Side-chain preferences of a nanobody against a plasmid pRiA4b ORF-3 family protein

A phenylalanine projects from a helix of the target, a plasmid pRiA4b ORF-3 family protein from Synergistota. Leucines and an isoleucine extend it into a hydrophobic strip, bordered by glutamates and arginines, and this is the surface the nanobody (VHH) faces. All structures and outcomes here are computed from predicted interfaces rather than measured.

Target sequence: MEGNLQIYAELEGIAPKIWRRFVAPSSITLDRLSDVIQIVMGWSGEHMHVFNINGKDYMDQPDDAPDAEEEGLFRLGSLVPFKGSEFTYTYDLGDNWVHRLKIEKTGMEDDEEWGGLFCVNGKGACPPDNIGGVPGFTDFRRAMGDRKDPKHEFFMDWYGGGFDPNAFELLEINITLLFFLRWSRDRYLPWWKD

Starting nanobody: EVQLVESGGGLVQAGGSLRLSCAASGSITNFDAMGWYRQAPGKQRVVVASIENDGDTYYSNSVKGRFTISRDNAKNTVYLQMNSLKPEDTAVYYCWLEQTPNEFYWGQGTQVTVSS

A model of the two together, with the target as the first chain:
Amino acid sequence: MEGNLQIYAELEGIAPKIWRRFVAPSSITLDRLSDVIQIVMGWSGEHMHVFNINGKDYMDQPDDAPDAEEEGLFRLGSLVPFKGSEFTYTYDLGDNWVHRLKIEKTGMEDDEEWGGLFCVNGKGACPPDNIGGVPGFTDFRRAMGDRKDPKHEFFMDWYGGGFDPNAFELLEINITLLFFLRWSRDRYLPWWKD
Amino acid sequence: EVQLVESGGGLVQAGGSLRLSCAASGSITNFDAMGWYRQAPGKQRVVVASIENDGDTYYSNSVKGRFTISRDNAKNTVYLQMNSLKPEDTAVYYCWLEQTPNEFYWGQGTQVTVSS
Repeated sequence: MEGNLQIYAELEGIAPKIWRRFVAPSSITLDRLSDVIQIVMGWSGEHMHVFNINGKDYMDQPDDAPDAEEEGLFRLGSLVPFKGSEFTYTYDLGDNWVHRLKIEKTGMEDDEEWGGLFCVNGKGACPPDNIGGVPGFTDFRRAMGDRKDPKHEFFMDWYGGGFDPNAFELLEINITLLFFLRWSRDRYLPWWKD
Repeated sequence: EVQLVESGGGLVQAGGSLRLSCAASGSITNFDAMGWYRQAPGKQRVVVASIENDGDTYYSNSVKGRFTISRDNAKNTVYLQMNSLKPEDTAVYYCWLEQTPNEFYWGQGTQVTVSS
């Protein structure tokens, strides 16, 4: 359980693919990992989420989910210790944004410039919150890309401006992750074992 | 609506020092953070230092112990004191400011060249 993990995450059911590749400490707890996934993707954080790892659900405060575990008590590297391990993260249980995640590398040393928590690269803009899942985003992307689409003006007003389907702001993501390290110190477990 | 102006770059010998300044102007209310990133020829952009409104700082490992970030809130200005400079510190240094979450502003950059 030492070192850092390189993790690939991709939204299920979307073409062209929307994906991110990032590095996190293997000791990262799942509550922090949920926040990191939302940061690298661009989600607002206003919705519930669930991890499914080796057939077990992990959630924030799972009082109404009798078979789910409290995510803040589990470290990712303890659950998926091997290169090639896969798991899912679902953001917004209504819109059902499923992320398929894969451990690409294990045991990595800290990067000289970025340390142990940073986004490496990615592609595709995050879907807007509340757009209605994959079907809604498919309509949104079609309509926003064609001024003649019957729904173009509706979505322009709803979204509040233009949408760039290729937007990916790597530096802003990594600045946000730098601040996140400090702002997330007070959780169930510390960032690292002593 | 926020403008960032860097100054203080230039040519310096290895082992020398430079002090960069970044002055922010325009519609500034109460910023969350300021900082510096750099980009060397053929390399990725990397954050070298940042400072939050409460004074907390960050430094990348490549500059920790050699660079010091500081700010003057009355002037909306951030400084980067760069000591013990190495040729690998040669890059364009850019200031940035985050005024509210996800509202970023970027400077035009200032060249720092460290000769061996």

Numbering is sequential along each chain and follows no antibody scheme. In the starting model, binder A33, E52 and W96 surround that phenylalanine, target F179, while the binder framework covers target L171, I175 and L178 and the loop from E112 to W114. Each round edits the best binder so far, called the parent.

1. The first round changes A to G at position 33, in CDR1, and F to Y at position 104, in CDR3. A33 rests on target F179, and F104 on target E172 and I175. According to the structural model, the pair greatly decreases binding, and the parent stays. The variant cannot be placed reliably on the target. A lost methyl group or an added hydroxyl could be responsible, but the two are not separated.

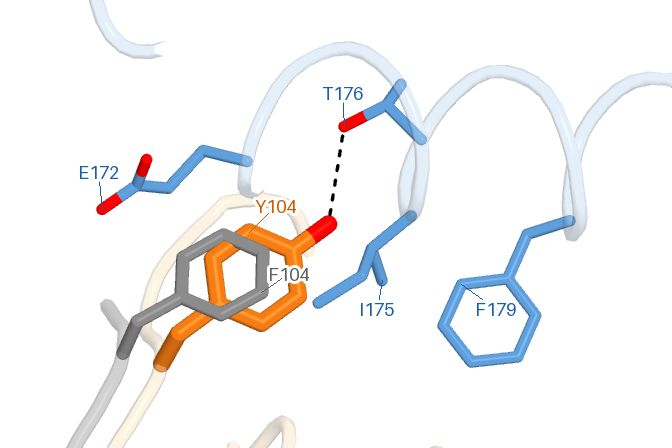
F to Y at position 104 near target E172, I175, T176 and F179, with the old side chain gray, the new one orange and target residues blue. In every panel, a dashed line is a polar contact in that particular model; the text follows the consensus of the predictions, so the two can differ.

2. The edit is E to R at position 103, a CDR3 residue with no lasting target contact. Given this charge reversal, the binder is predicted to bind far worse, and the edit is dropped. No dependable pose emerges, and the contacts do not explain why.

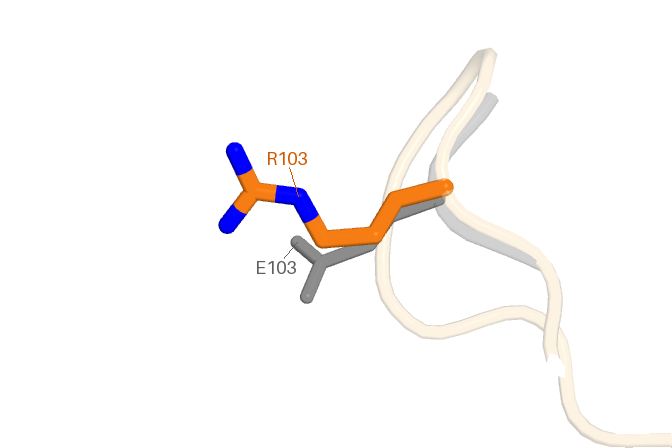
E to R at position 103, with the variant overlaid on the parent's pose and no target residue near enough to draw.

3. This round changes E to M at position 98, in CDR3, where the glutamate only grazes target F179. As I read the prediction, the edit is a gain for binding, and the variant becomes the parent. M98 lies against target F179 and W183. Binder P101 also reaches W183 and binder N61 gains a hydrogen bond to the backbone of target E112, although binder E52 loses its packing against target R182. A flexible, nonpolar side chain probably suits the aromatic rings better than a carboxylate, which is costly to remove from water.

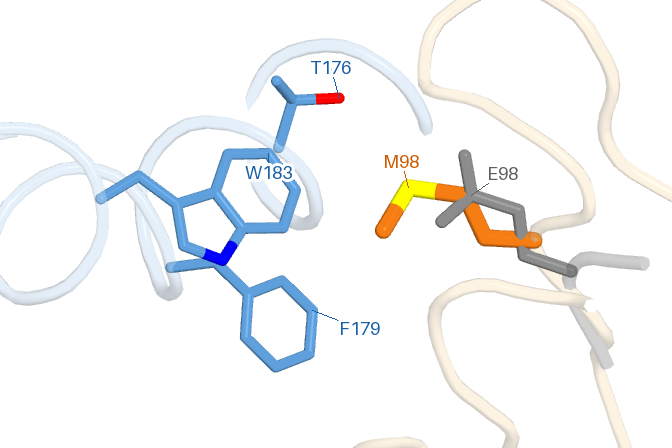
E to M at position 98, with target T176, F179 and W183.

4. The edit is T to V at position 29, in CDR1, where the threonine has no regular partner on the target. According to the model, binding is essentially unaffected, and the parent is retained. Valine makes no steady contact either, so exchanging a hydroxyl for a methyl here probably goes unfelt at the interface.

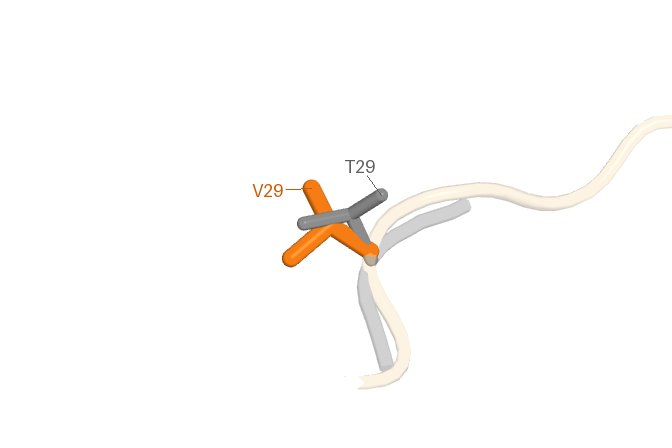
T to V at position 29, with no target residue within drawing distance.

5. Two CDR2 edits come together, S to L at position 50 and Y to R at position 58. S50 brushes target F179, while Y58 covers target L178 and hydrogen-bonds to the backbone of target E113. With both edits, the binder is expected to bind far worse, and neither is kept. L50 does meet F179, but R58 gives up the tyrosine's contacts and sits near the positive charge of target R182. Binder W96 leaves F179, and binder E52 loses its hydrogen bond to target W183. Charge repulsion and crowding around the phenylalanine are both plausible causes.

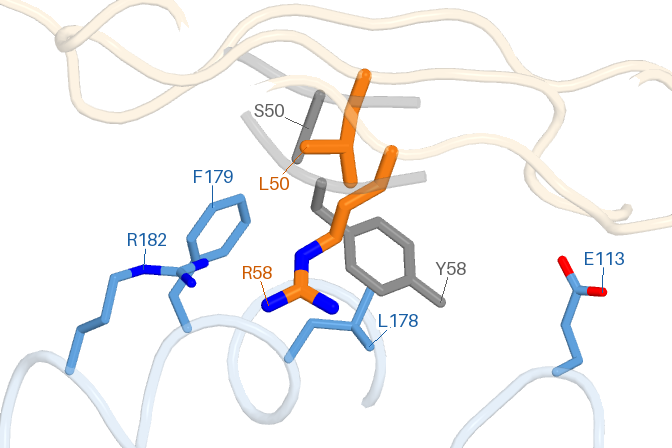
Y to R at position 58 and S to L at position 50, with target E113, L178, F179 and R182.

6. This round changes F to R at position 104, replacing the ring that lies on target E172 and I175. I read the result as a large loss for predicted binding, so the parent stands. R104 hydrogen-bonds to target T176 and the pose shifts. Binder M98 trades target W183 for T176, binder E52 loses its bond to W183, and binder W106 leaves target L171. A polar contact apparently cannot replace the fit of the ring against the helix.

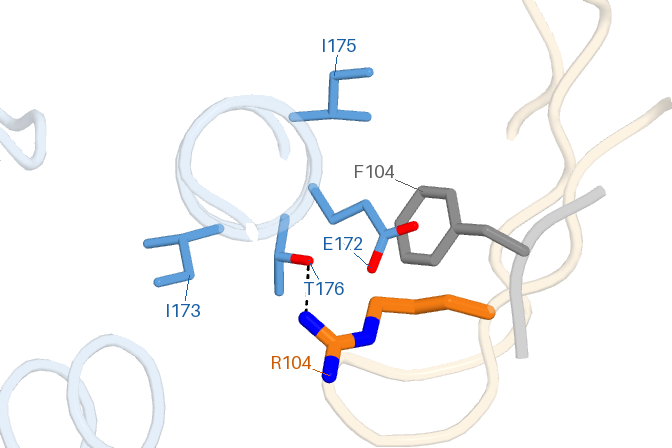
F to R at position 104, with target E172, I173, I175 and T176.

7. The edits are A to V at position 33 and E to L at position 52. Both old residues touch target F179, and E52 also forms a salt bridge with target R182 and a hydrogen bond to target W183. According to the model, the pair decreases binding, and it is set aside. Both new residues touch F179 and L52 leans on R182, but the polar bonds are gone. Binder W96 and M98 lose F179 as binder S50 gains it, and binder W106 loses target L171. The cost may lie in the missing bonds or in this rearranged packing.

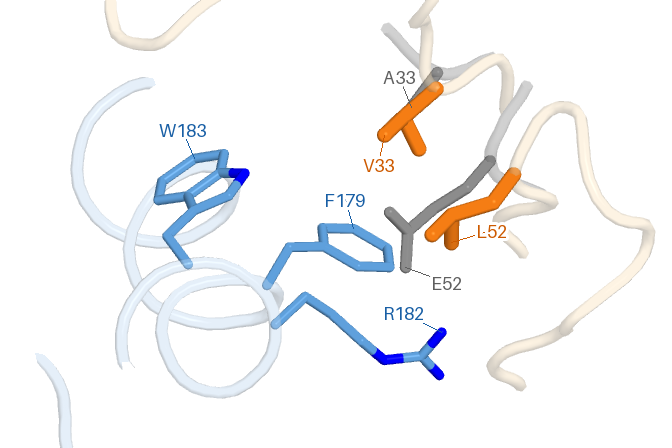
E to L at position 52 and A to V at position 33, with target F179, R182 and W183.

8. This round changes M to L at position 98 and F to L at position 104. M98 contacts target F179 and W183, and F104 contacts target E172 and I175. Given both leucines, the binder is predicted to bind far worse, and the parent remains. The model finds no trustworthy placement. Leucine is hydrophobic but lacks methionine's reach and phenylalanine's flat face, and either difference might matter.

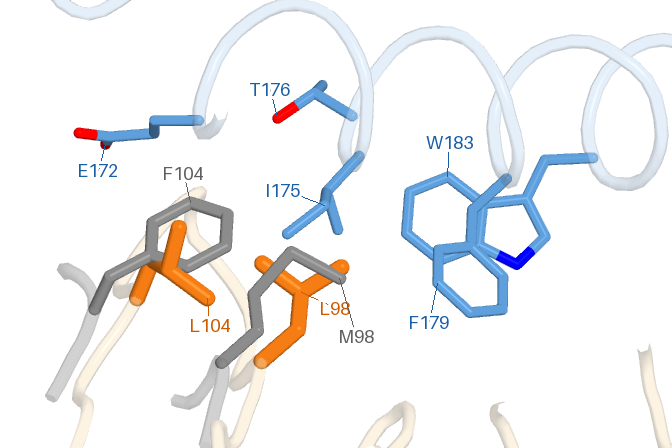
F to L at position 104 and M to L at position 98, with target E172, I175, T176, F179 and W183.

9. The edit is A to P at position 33, where alanine meets target F179. On my reading, this is a large loss for modelled binding, and it is not carried forward. P33 still touches F179 and binder M98 gains target T176, while binder E52 loses its hydrogen bond to target W183. These modest changes hardly account for the outcome. Proline may strain the backbone at the base of CDR1.

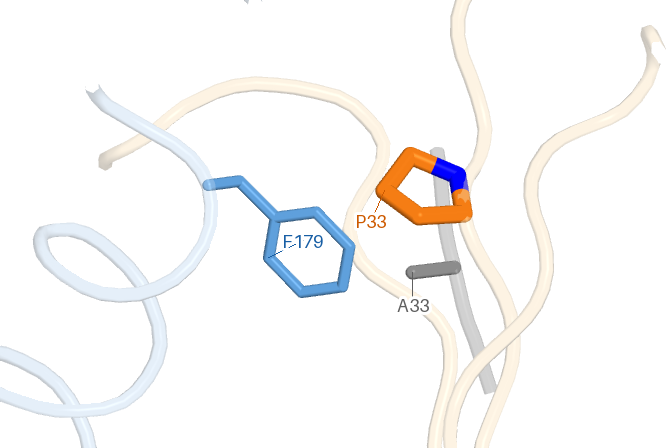
A to P at position 33, with target F179.

10. Here F to L at position 104 is made alone, at the contact with target E172 and I175. According to the structural model, it sharply decreases binding, and F104 stays. No reliable pose is found. This edit could by itself account for round 8, and it suggests that hydrophobicity without the ring's shape is insufficient.

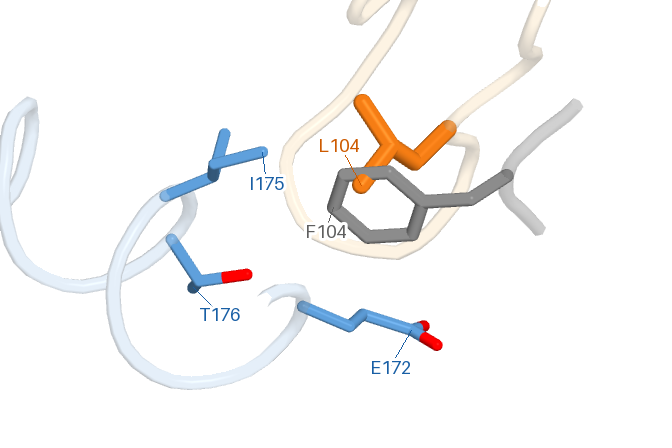
F to L at position 104, with target E172, I175 and T176.

11. The edits are D to H at position 32 and F to M at position 104. D32 skims target W183, and F104 sits on target E172 and I175. If the binder is given both, it is expected to bind far worse, so the parent is unchanged. H32 has no stable contact, whereas M104 keeps both of the ring's partners. The contacts leave the loss unexplained, though methionine may fit the same surface less snugly.

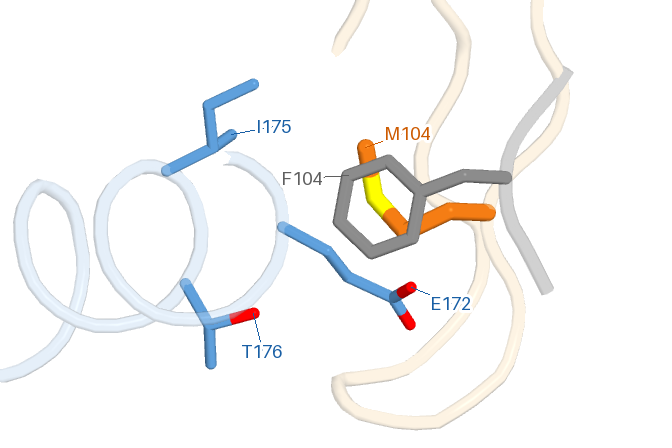
F to M at position 104, with target E172, I175 and T176.

12. This round changes W to Y at position 96 and F to K at position 104. W96 spans target I175 and F179, and F104 spans target E172 and I175. I see a large predicted loss for binding, and both edits are discarded. The variant's position on the target is uncertain. Shrinking one aromatic residue and replacing the other with a charge probably leaves I175 poorly covered.

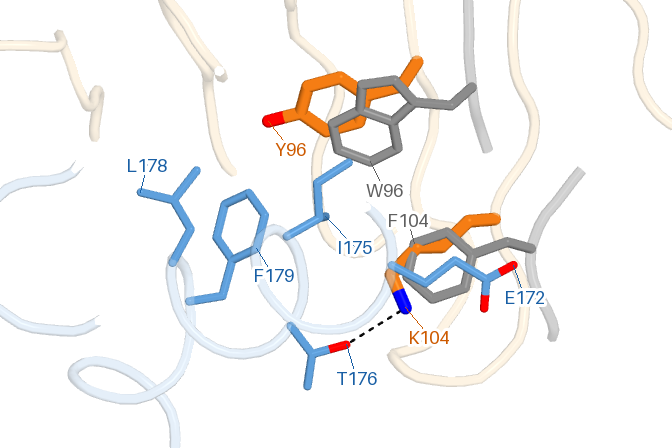
F to K at position 104 and W to Y at position 96, with target E172, I175, T176, L178 and F179.

13. The edits are A to M at position 33, which touches target F179, and E to R at position 103, which has no steady partner. According to the model, the pair increases binding, and both enter the parent. M33 reaches target I175 as well as F179, while R103 remains unengaged. Binder D32 now meets F179, binder E52 presses on target R182, and binder D56 gains a salt bridge with target R185. In exchange, binder W96 leaves F179, and hydrogen bonds from binder E52 to target W183 and from binder N61 to target E112 are lost. Methionine's reach is a tempting explanation, since R103 fared badly in round 2, but that parent lacked M98 and this round does not isolate M33.

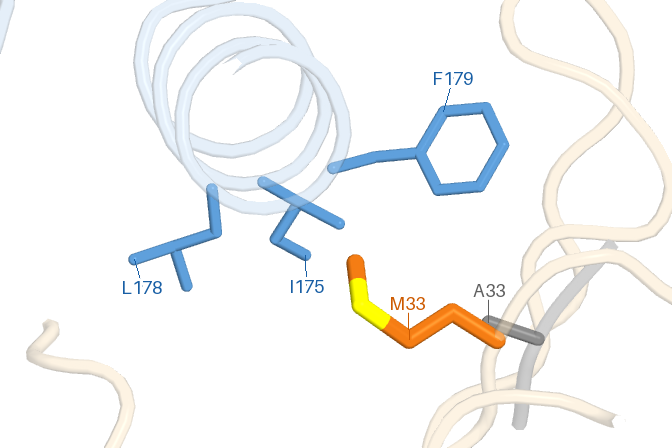
A to M at position 33, with target I175, L178 and F179.

14. This round changes D to S at position 32, now against target F179, and F to P at position 104, against target E172 and I175. With these edits the binder is predicted to bind far worse, and the parent is kept. The nanobody adopts a different pose, with P104 on target T176 and S32 lacking a steady contact. Losing the ring and constraining the CDR3 backbone may unseat it, though the serine could contribute.

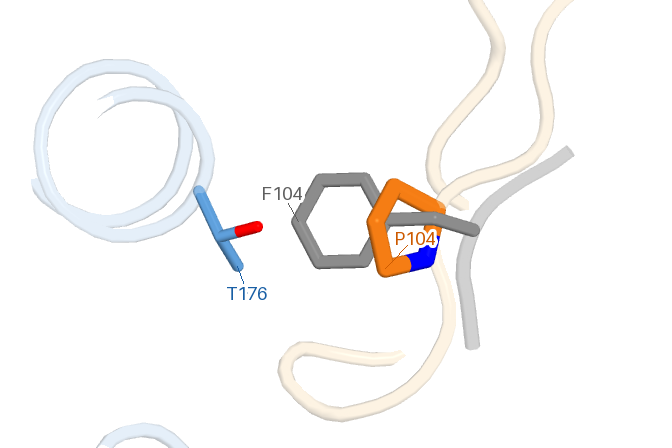
F to P at position 104 near target T176, with the parent overlaid on the new pose.

15. The edits are D to T at position 56 and Y to S at position 58. D56 lies against target R182 and forms salt bridges with it and target R185, while Y58 covers target L178. As I read the prediction, the pair makes little difference to binding, and the parent stays. T56 only grazes R182, S58 hydrogen-bonds to it, and binder M33 loses target I175. The new bond may offset the losses, or the salt bridges may be worth little in competition with water.

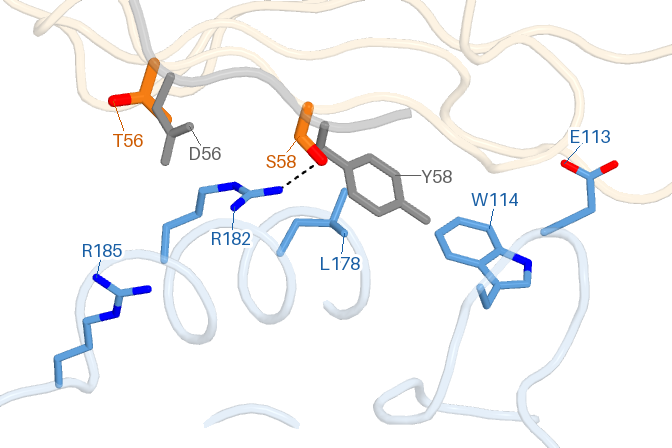
Y to S at position 58 and D to T at position 56, with target E113, W114, L178, R182 and R185.

16. This round changes D to W at position 56 and N to G at position 102. D56 pairs with target R182 and R185, and N102 has no persistent contact. According to the structural model, the edits increase binding, and the variant becomes the parent. W56 rests against R182, the aspartate's salt bridges are gone, and G102 makes no steady contact. An indole can interact favorably with arginine's flat, charged group, and glycine may relax the CDR3 turn, so either could supply the gain.

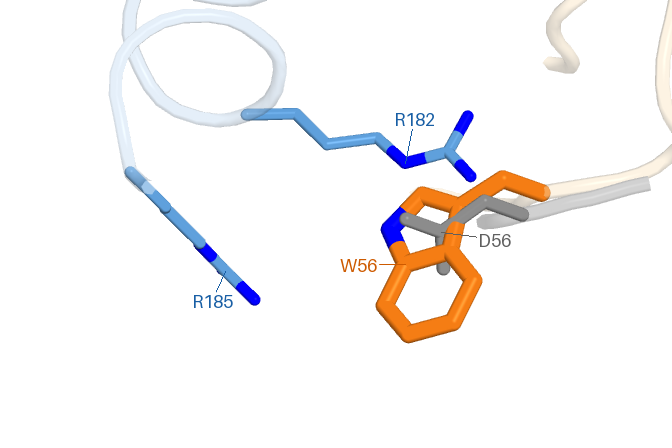
D to W at position 56, with target R182 and R185.

17. The edits are N to S at position 30 and Q to P at position 99, where neither old residue consistently touches the target. Given both, the binder is expected to bind far worse, and neither is adopted. The new residues also lack steady contacts, yet binder D32 and E52 leave target F179 and binder S60 loses its hydrogen bond to target E113. The effect seems indirect, perhaps through altered loop shape.

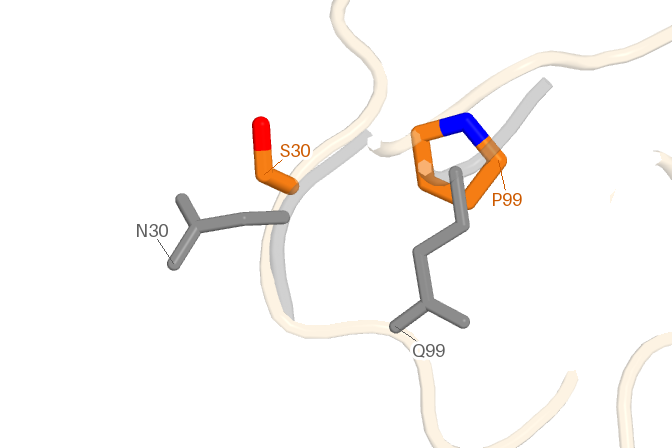
N to S at position 30 and Q to P at position 99, with no target residue close enough to show.

18. The edit is D to I at position 32, where aspartate lies against target F179. I read this as a loss for predicted binding, and D32 is retained. I32 still touches the ring, but binder E52 no longer does, and binder S60 loses its hydrogen bond to target E113. The branched side chain may disturb its neighbors more than its hydrophobic surface repays.

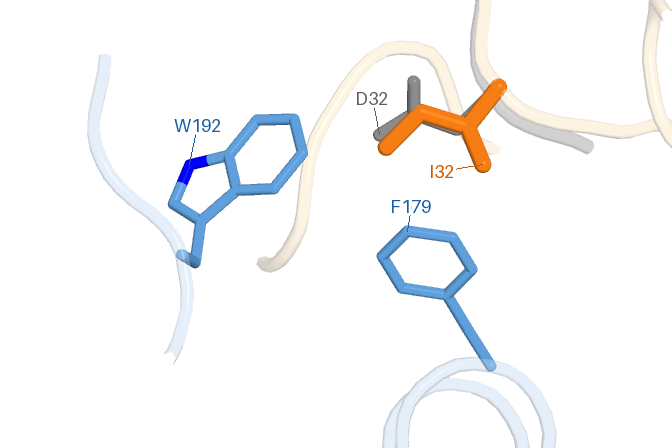
D to I at position 32, with target F179 and W192.

The best design overall comes from round 16 and is predicted to bind far better than the start. It carries A to M at position 33, D to W at position 56, E to M at position 98, N to G at position 102 and E to R at position 103.

Final nanobody: EVQLVESGGGLVQAGGSLRLSCAASGSITNFDMMGWYRQAPGKQRVVVASIENDGWTYYSNSVKGRFTISRDNAKNTVYLQMNSLKPEDTAVYYCWLMQTPGRFYWGQGTQVTVSS

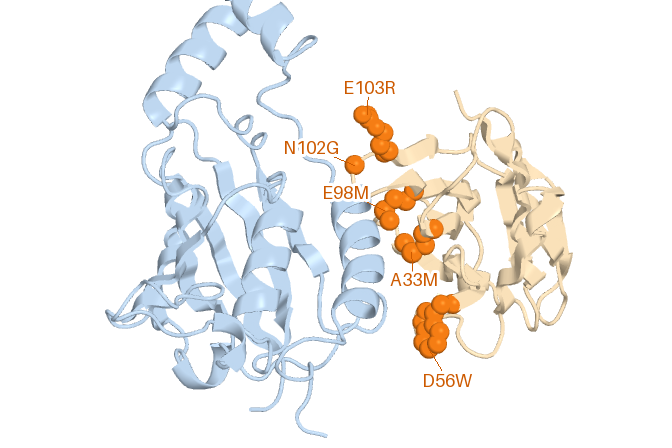
The final complex, with the target pale blue, the binder pale orange and side chains that differ from the start as orange spheres.

The predictions favor a binder that covers the target's hydrophobic helix with closely fitting side chains. Around target F179 they favor long, flexible, nonpolar residues: methionine at binder position 98, the only gain traced to a single edit, and probably methionine at 33. Binder D32 and E52 complete that enclosure, and binder W96 covers target I175. Against target E172 and I175 they favor phenylalanine at binder position 104. Every variant lacking it fares far worse, although only leucine and arginine are tested alone.

At target R182, the favored design combines salt bridges from binder E52 and D54 with a tryptophan at position 56, where an acid appears dispensable. Binder Y58 covers target L178, though serine is tolerated there alongside T56. The framework supplies much of the rest, with binder Y37, R45 and W106 on target L171, binder V46 and V47 on target W114, and binder S60 and S62 hydrogen-bonded to target E113. These framework residues are never edited, so their importance is inferred from contacts alone.

The predictions disfavor proline at binder position 33 and isoleucine at 32. Less certainly, because the edits come in pairs, they disfavor removing the acid at 52, placing arginine at 58 beside target R182, and introducing proline at 99, even though that position makes no steady contact with the target.